A phenylalanine on a loop, beside a group of helices and a short stretch of strand, marks the binding site on Transfer Agent, a protein from Hyphomicrobiales. The binder is a nanobody. No measurement stands behind anything described here: structures and binding outcomes alike are computed predictions.

The target, which may be one domain of the protein, is: MANKYRGEIDAKFDGRTYTLCLTLGALAELESAFEVDNLLDLTERFRQGSFRADDMIRILGAGLRGGGHCLSNDDVAEIRADGGITGIATCVSELLNATFASDEVIIPPQNAPESAPINQ

The starting nanobody is: QVQLQESGGGLVQAGGSLRLSCAASGSSVSRYAMDWDRQAPGKQRELVATILMLGFLIYADSVKGRFTISRDNAKNTVYLQMNSLKPEDTAVYYCNAHRLSPGGDLERYWGQGTQVTVSS

Here is the predicted structure of the unmutated complex.
Amino acid sequence: MANKYRGEIDAKFDGRTYTLCLTLGALAELESAFEVDNLLDLTERFRQGSFRADDMIRILGAGLRGGGHCLSNDDVAEIRADGGITGIATCVSELLNATFASDEVIIPPQNAPESAPINQ
Amino acid sequence: QVQLQESGGGLVQAGGSLRLSCAASGSSVSRYAMDWDRQAPGKQRELVATILMLGFLIYADSVKGRFTISRDNAKNTVYLQMNSLKPEDTAVYYCNAHRLSPGGDLERYWGQGTQVTVSS
Repeated sequence: MANKYRGEIDAKFDGRTYTLCLTLGALAELESAFEVDNLLDLTERFRQGSFRADDMIRILGAGLRGGGHCLSNDDVAEIRADGGITGIATCVSELLNATFASDEVIIPPQNAPESAPINQ
Repeated sequence: QVQLQESGGGLVQAGGSLRLSCAASGSSVSRYAMDWDRQAPGKQRELVATILMLGFLIYADSVKGRFTISRDNAKNTVYLQMNSLKPEDTAVYYCNAHRLSPGGDLERYWGQGTQVTVSS
């Protein structure tokens, strides 16, 4: 697909701006870590349940490494973001949104991410 | 920027239910991660629930299984269904919207809050 977006976002942690990207390698890492056959299964799991802190660390870490930063998941676990846990969750959500919106044919789920409005 | 107004709070007996609404104007709720937070007297504000842009859900352990967050994009409104209420749920409940700016800073917008009081 000739998509010009790279699926990157910027996020500020500890007063510094990082570029995050779920590269193909990062996506493979996440499929393995979450034991899913594809990322559509992962998104459905998260829609049915809560994110855990460990889930967010894995996604954030994969995105940071995909953006070219040498941070382990242990390093990521120590990151401080504005807004605390919900600020981190927003970064993860933005990263996943940038990845899925740019990159795949999405079959509309019966349980859409919002309540199925068409107007924006 | 988005403006938020909560409603639906009140006095309820333990074991009862309430549904809070957070009506948004000025922008679509679909462009934000949407949180419900609460603050009891003398306590720090705490996260109750989050619905992310892709429909991913986060709940505090203390409310999981009893509270449900949802979003209706057609009505531009976020809800918190609170079942099996306990006196410990007594607090002012705040809706907030957040997203990343292009520079990676967290933008966050708060409602004014609605009081929930659960009597024994």

Numbering runs sequentially along each chain and follows no antibody scheme. In the starting model, the binder's CDR2 loop lies against target Phe51 and the helical residues around Arg47 and Ser93, while CDR3 reaches from target Thr86 and Thr90 across to Lys12 on a strand. Every change is made in the binder, and each mutant is compared with the reference, the best design up to that point.

In which direction does Arg31→Thr move binding? Upward: predicted binding improves. Neither side chain at this CDR1 position keeps a steady contact with the target, and elsewhere binder Met53 stops packing against target Ser93, so the contacts do not explain the gain. This mutant becomes the reference.

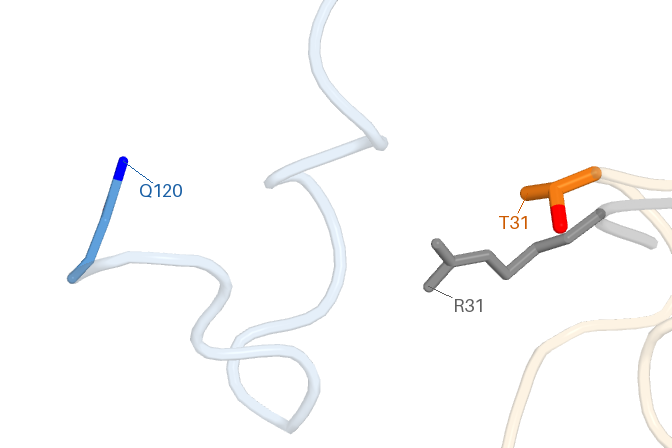
Arg31→Thr near target Gln120, with the old side chain gray, the new one orange and the target's residues blue. Throughout, dashed lines are the polar contacts of just the one model drawn; the text follows the consensus of the predictions, so the two can differ.

Is His98→Asn bad news for binding? Yes, binding is predicted to suffer. The CDR3 histidine packs against target Thr86 and hydrogen-bonds to target Thr90, whereas asparagine only packs against Thr90. In these surroundings the smaller side chain seems unable to serve both threonines. The reference keeps histidine.

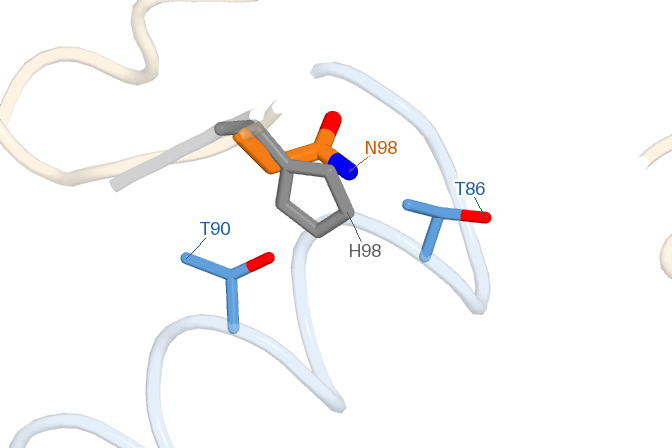
His98→Asn with target Thr86 and Thr90.

Does Phe56→Val weaken the interaction? Yes, it is predicted to weaken it greatly. The CDR2 phenylalanine nestles among target Thr43, Phe46, Arg47, Phe51 and Leu96, and with valine no reliable placement of the binder emerges. Valine is also hydrophobic, but is probably too short to fill this partly aromatic patch. Phe56 stays.

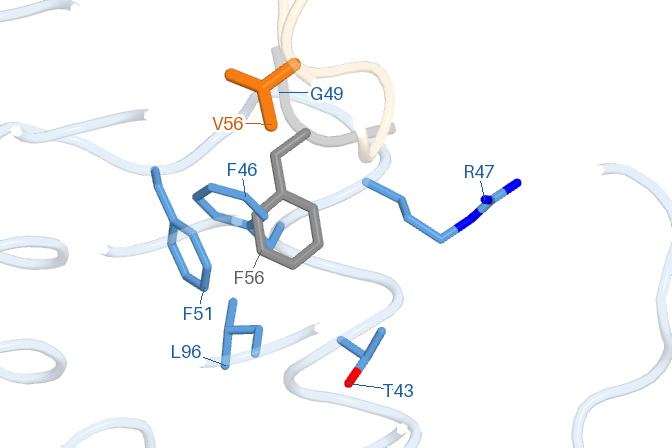
Phe56→Val with target Thr43, Phe46, Arg47, Phe51 and Leu96.

How is binding affected by Leu57→Met? Very negatively, in the prediction. This CDR2 leucine only grazes target Phe46, Arg47, Gly49 and Phe51, yet the methionine mutant cannot be positioned with confidence. Such light contacts do not account for so large a loss. Leucine is retained.

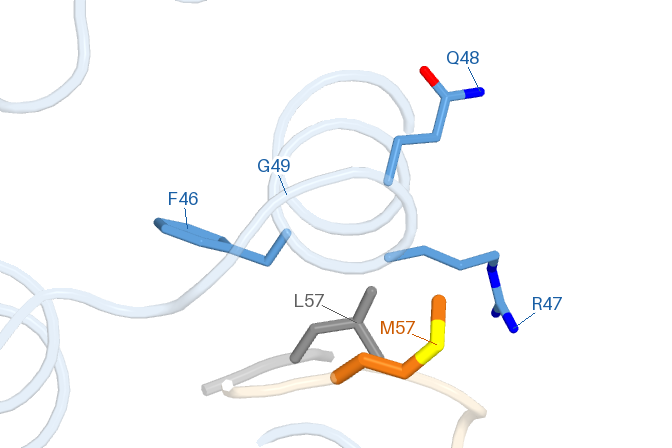
Leu57→Met with target Phe46, Arg47, Gln48 and Gly49.

Which way does binding go with Leu57→His? Downward: computed binding deteriorates. In place of leucine's glancing contacts come backbone hydrogen bonds with target Ser50 and Phe51, and the binder shifts on the target. The new bonds apparently do not make up for disturbing the way CDR2 sits. The reference is unchanged.

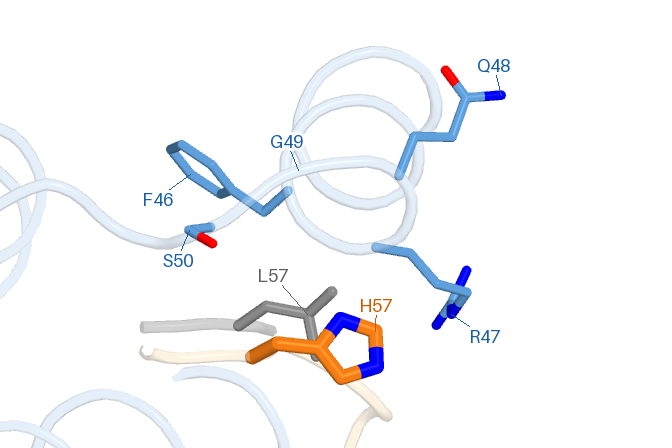
Leu57→His with target Phe46, Arg47, Gly49 and Ser50.

Is Ala33→Val bad news for the interaction? No, good news: predicted binding rises. The CDR1 alanine hardly reaches target Thr90, while valine packs against it, plausibly filling a small gap beside the threonine's methyl group. Binder Ile58 gains packing on target Met56, and binder Leu100 on target Ala11 and Thr90. In exchange, binder Leu47 leaves target Thr86, binder Leu52 leaves target Ala89, and binder Gly104 loses its backbone hydrogen bond to target Lys12. The reference now carries Arg31→Thr/Ala33→Val.

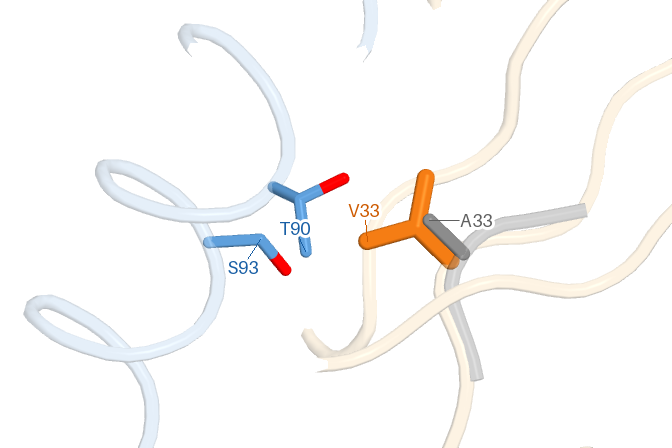
Ala33→Val with target Thr90 and Ser93.

Does Gly104→Glu loosen the binder's hold? Yes, the modelled interaction is far weaker. The CDR3 glycine skims target Asp10, Ala11 and Lys12. Glutamate packs against target Asp10, Ala11 and Thr17, but brings its negative charge close to that of Asp10, and repulsion is a likely cause of the loss. Binder Leu100 also stops packing on Ala11, and binder Asp105 on Lys12. Glycine stays.

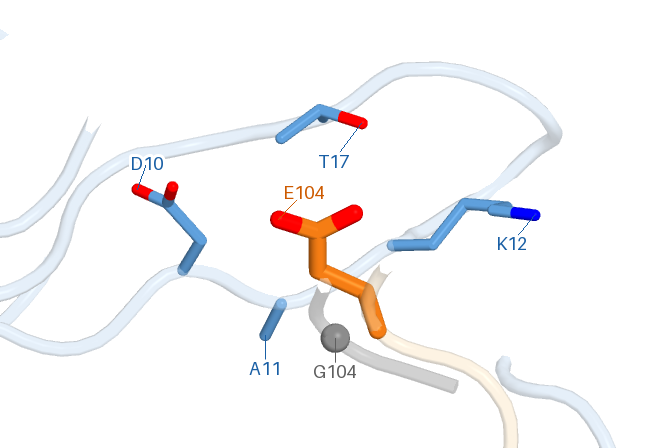
Gly104→Glu with target Asp10, Ala11, Lys12 and Thr17.

What does Met53→Asp do to binding? It lowers predicted binding sharply. The CDR2 methionine makes a backbone hydrogen bond with target Ser93 and packs against target Glu94 and Asn97. Aspartate adds a further hydrogen bond to Ser93 but gives up the packing on Glu94, an acidic neighbor that probably suits it poorly. Binder Leu47 returns to target Thr86, while binder Leu54 loses target Phe100 and binder Leu100 loses target Ala11. The change is dropped.

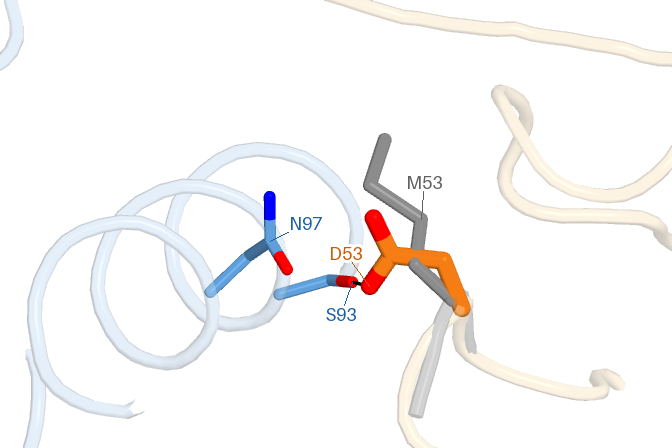
Met53→Asp with target Ser93 and Asn97, the old binder laid onto the new pose.

In which direction does Leu52→Ser take binding? Steeply downward, by prediction. Leucine in CDR2 packs against target Phe51 and Ser93, and the serine mutant finds no dependable binding position. A small polar side chain presumably leaves the phenylalanine ring without its hydrophobic partner. Leu52 is kept.

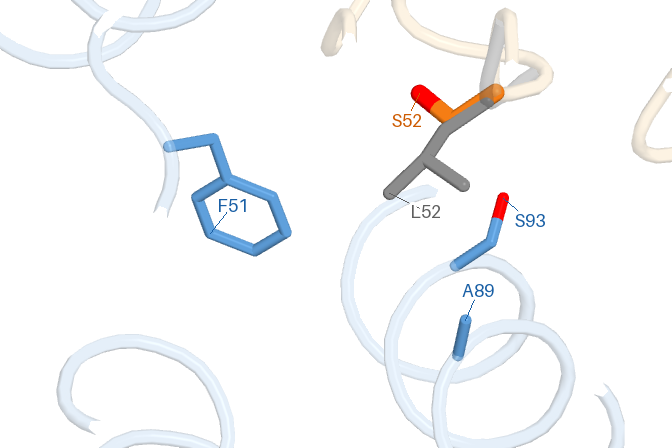
Leu52→Ser with target Phe51, Ala89 and Ser93, the mutant laid onto the reference's pose.

Does Leu57→Thr spell trouble for binding? Yes, computed binding suffers. Where leucine only brushes the target, threonine forms a backbone-to-backbone hydrogen bond with target Phe51. However, binder Leu54 loses its hydrogen bond to target Arg47 and its packing on target Phe100, and binder Phe56 comes away from target Thr43. Taken with methionine and histidine, this suggests that Leu57 helps hold its CDR2 neighbors in place, and it remains.

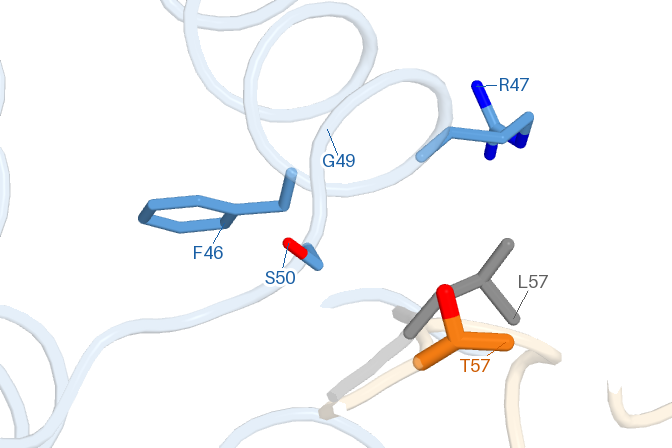
Leu57→Thr with target Phe46, Arg47, Gly49 and Ser50.

Does Leu52→Ala weaken the interaction? Yes, and the predicted loss is large. Leucine's packing on target Phe51 and Ser93 gives way to a complex too uncertain to interpret. Since nonpolar alanine fares much as serine does, the shared problem is probably lost bulk more than polarity. The reference keeps leucine.

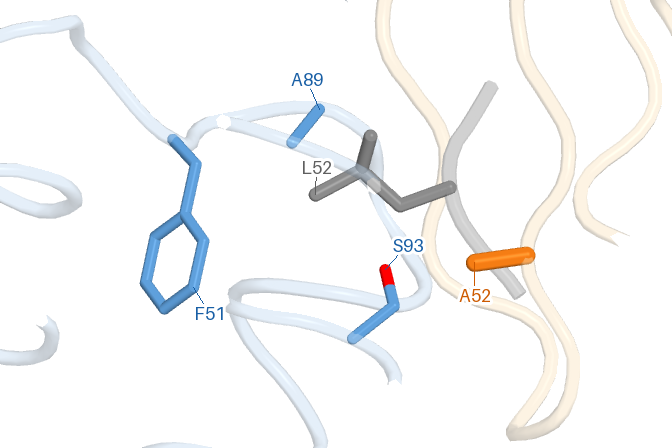
Leu52→Ala with target Phe51, Ala89 and Ser93.

How is binding affected by Leu100→Phe? Negatively, in the model. Both CDR3 residues pack against target Ala11, Thr90, Cys91 and Glu94 and make a backbone hydrogen bond with Glu94, and the mutant even restores the bond from binder Gly104 to target Lys12. The contacts leave the decline unexplained, though a rigid ring may fit less comfortably between helix and strand. Leucine stays.

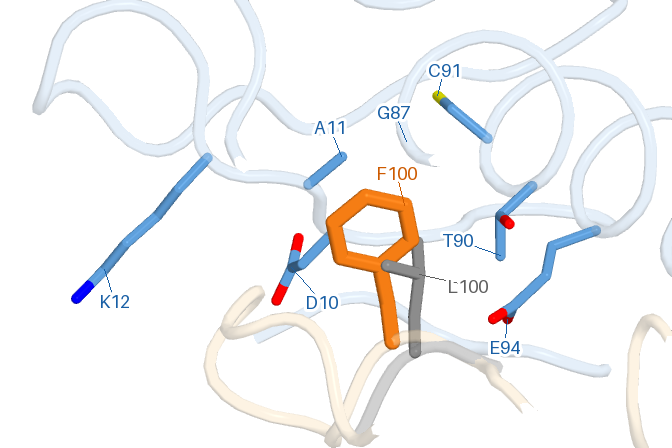
Leu100→Phe with target Ala11, Thr90, Cys91 and Glu94.

Which way does Ile58→Leu shift binding? Neither way: predicted binding is about the same. The CDR2 isoleucine packs against target Phe51 and Met56, and leucine keeps only Phe51. Covering the ring seems to matter more than reaching the methionine. With nothing gained, the reference retains isoleucine.

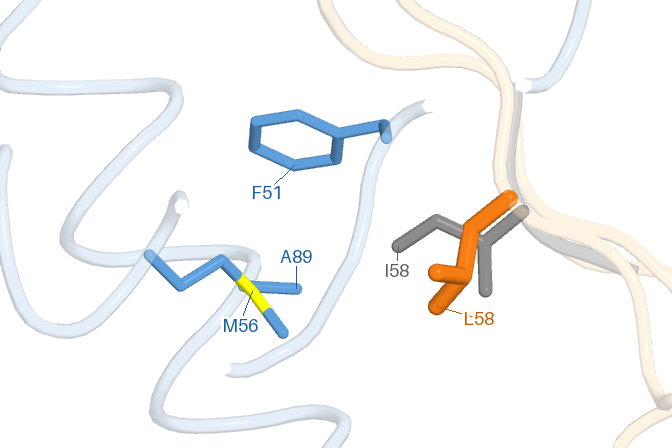
Ile58→Leu with target Phe51, Met56 and Ala89.

Is Met53→Tyr bad news for binding? Yes, predicted binding suffers badly. Tyrosine keeps methionine's contacts, adds packing on target Ser93 and hydrogen-bonds to target Glu94. Binder Leu47 and Leu52 regain target Thr86 and Ala89, but binder Leu54 loses target Asn97 and binder Leu100 loses target Ala11. As with aspartate, an extra hydrogen bond comes with disturbed packing elsewhere, suggesting that slim, flexible methionine lets both loops settle better. It stays.

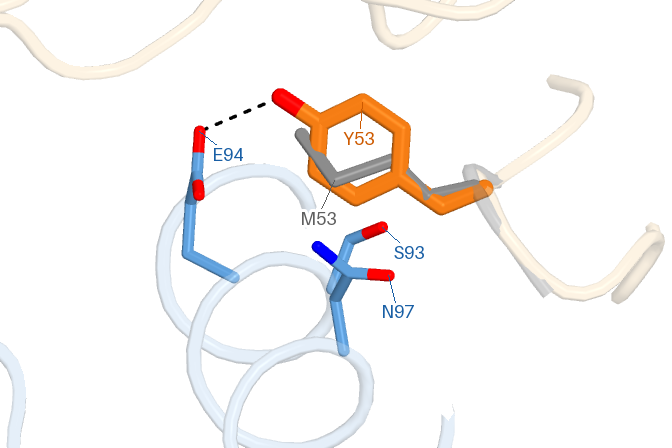
Met53→Tyr with target Ser93, Glu94 and Asn97.

Does Leu54→Gly weaken the hold on the target? Yes, the computed interaction weakens severely. This CDR2 leucine packs against target Leu96, Asn97 and Phe100, and makes a backbone hydrogen bond with target Arg47. The glycine mutant has no trustworthy pose, probably because a largely hydrophobic patch loses the side chain that covers it. Leu54 remains.

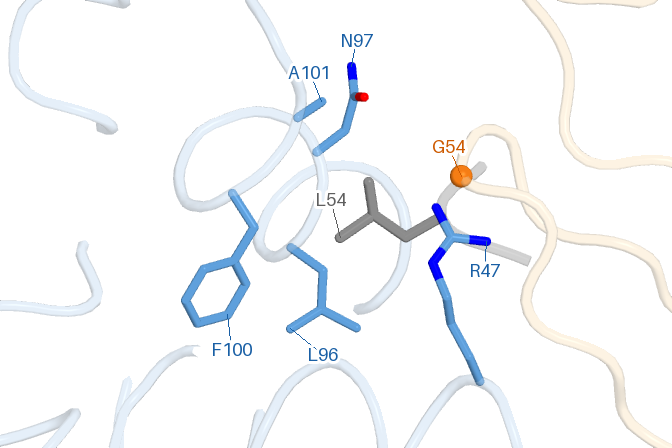
Leu54→Gly with target Arg47, Leu96, Asn97 and Phe100.

How does binding respond to Gly103→Ala? It hardly does, as predicted binding stays about level. Both residues make only fleeting contact with target Asp10, Lys12 and Thr17, so this part of CDR3 appears to have room for a methyl group but no use for it. The reference keeps glycine.

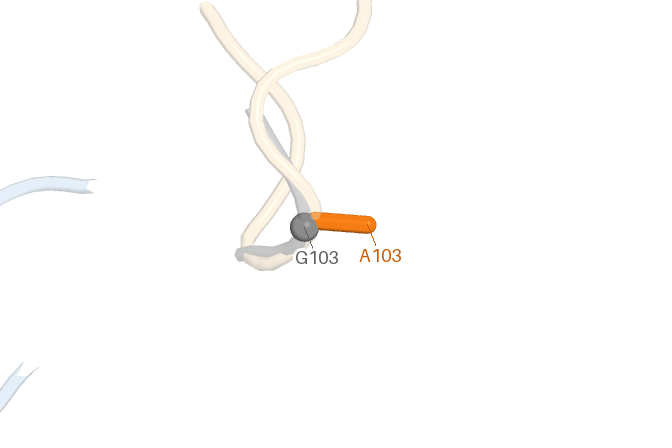
Gly103→Ala, with no target residue close enough to be drawn.

In which direction does Gly55→Tyr move binding? Far downward, according to the prediction. The glycine just brushes target Arg47, and the tyrosine mutant yields no convincing arrangement of the complex. Between binder Leu54 and Phe56, glycine may permit a tight CDR2 turn that a bulky residue would distort. The change is not kept.

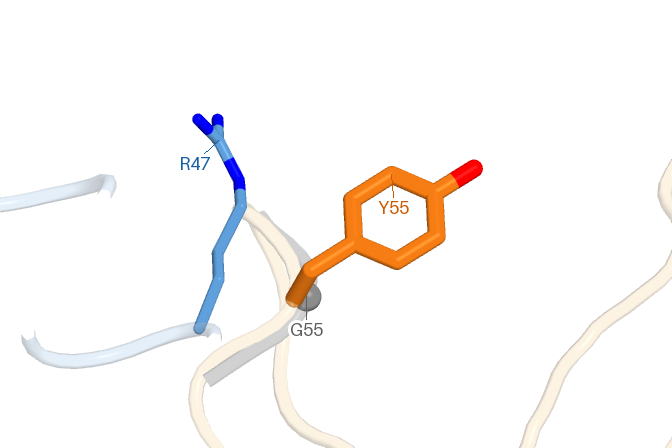
Gly55→Tyr with target Arg47, the mutant laid onto the reference's pose.

Is Leu54→Asp bad news for the interaction? Yes, predicted binding falls a long way. Leucine's contacts with target Leu96, Asn97, Phe100 and Arg47 are replaced by no well-defined pose, although the arginine might seem a natural partner for an acid. Like glycine, aspartate presumably fails to supply the hydrophobic cover this patch needs. Leucine is retained.

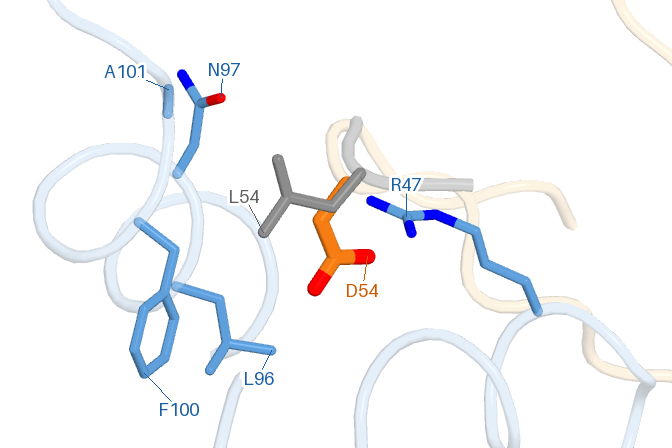
Leu54→Asp with target Arg47, Leu96, Asn97 and Phe100.

Does His98→Asn, now made with Val33 present, weaken the interaction? No, the interaction is predicted to tighten. Asparagine gives up histidine's hydrogen bond to target Thr90, but this time packs against both Thr86 and Thr90. Binder Asp35 gains a hydrogen bond to Thr86, and binder Gly104 recovers its backbone bond to target Lys12. Only Ala33→Val separates this mutant from the earlier Asn98 mutant, so valine's packing on Thr90 may be what lets the smaller residue work. The change is carried forward.

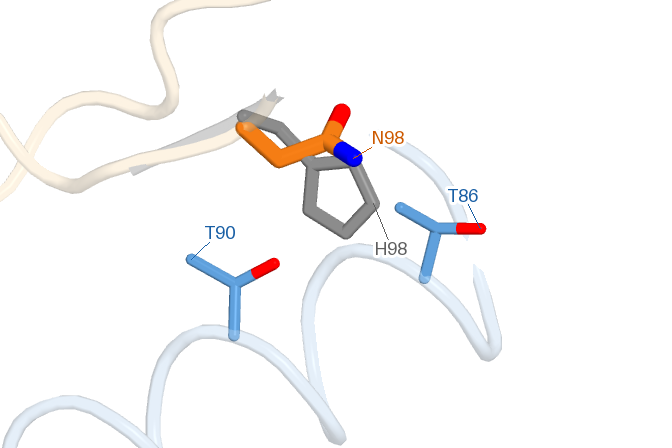
His98→Asn in the Val33 background, with target Thr86 and Thr90.

The best design overall is Arg31→Thr/Ala33→Val/His98→Asn, which has a confidently modelled interface and is predicted to bind far better than the starting nanobody.

Its sequence is: QVQLQESGGGLVQAGGSLRLSCAASGSSVSTYVMDWDRQAPGKQRELVATILMLGFLIYADSVKGRFTISRDNAKNTVYLQMNSLKPEDTAVYYCNANRLSPGGDLERYWGQGTQVTVSS

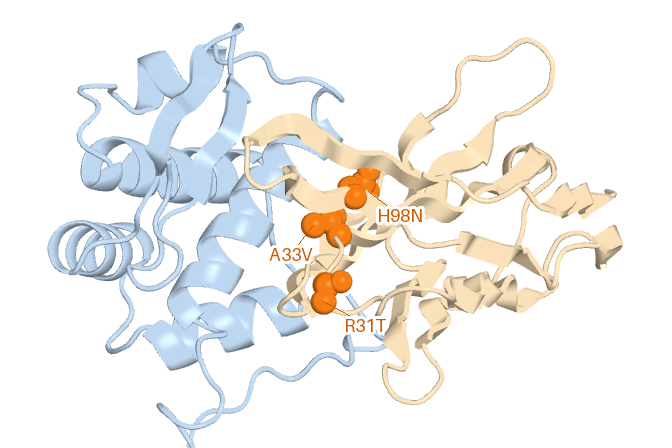
The whole final complex, with the target pale blue, the binder pale orange and the side chains that differ from the start as orange spheres.

On this target, the predictions favor a hydrophobic CDR2 with little freedom to vary. Binder position 56 needs a large side chain such as phenylalanine against target Phe46, Phe51 and Leu96. Leucine suits position 52 against target Phe51, and position 54 against target Leu96 and Phe100. Met53 lies along the helix, and Gly55 and Leu57 seem to support the loop despite scant contact of their own. Position 58 accepts isoleucine or leucine.

Around target Thr86 and Thr90, the models prefer compact side chains: binder Val33, and Asn98 once that valine is present. Toward the strand, they favor binder Leu100 over phenylalanine and retain Gly104 and Asp105, the latter in a salt bridge with target Lys12. Binder Thr31 is preferred to arginine for no visible reason.

The predictions argue against shrinking the hydrophobic CDR2 side chains, placing acids near target Asp10 or Glu94 or on the Leu96 patch, and putting a bulky ring at binder position 53 or 55. They also suggest that a new hydrogen bond is a poor bargain when it disturbs the packing around it.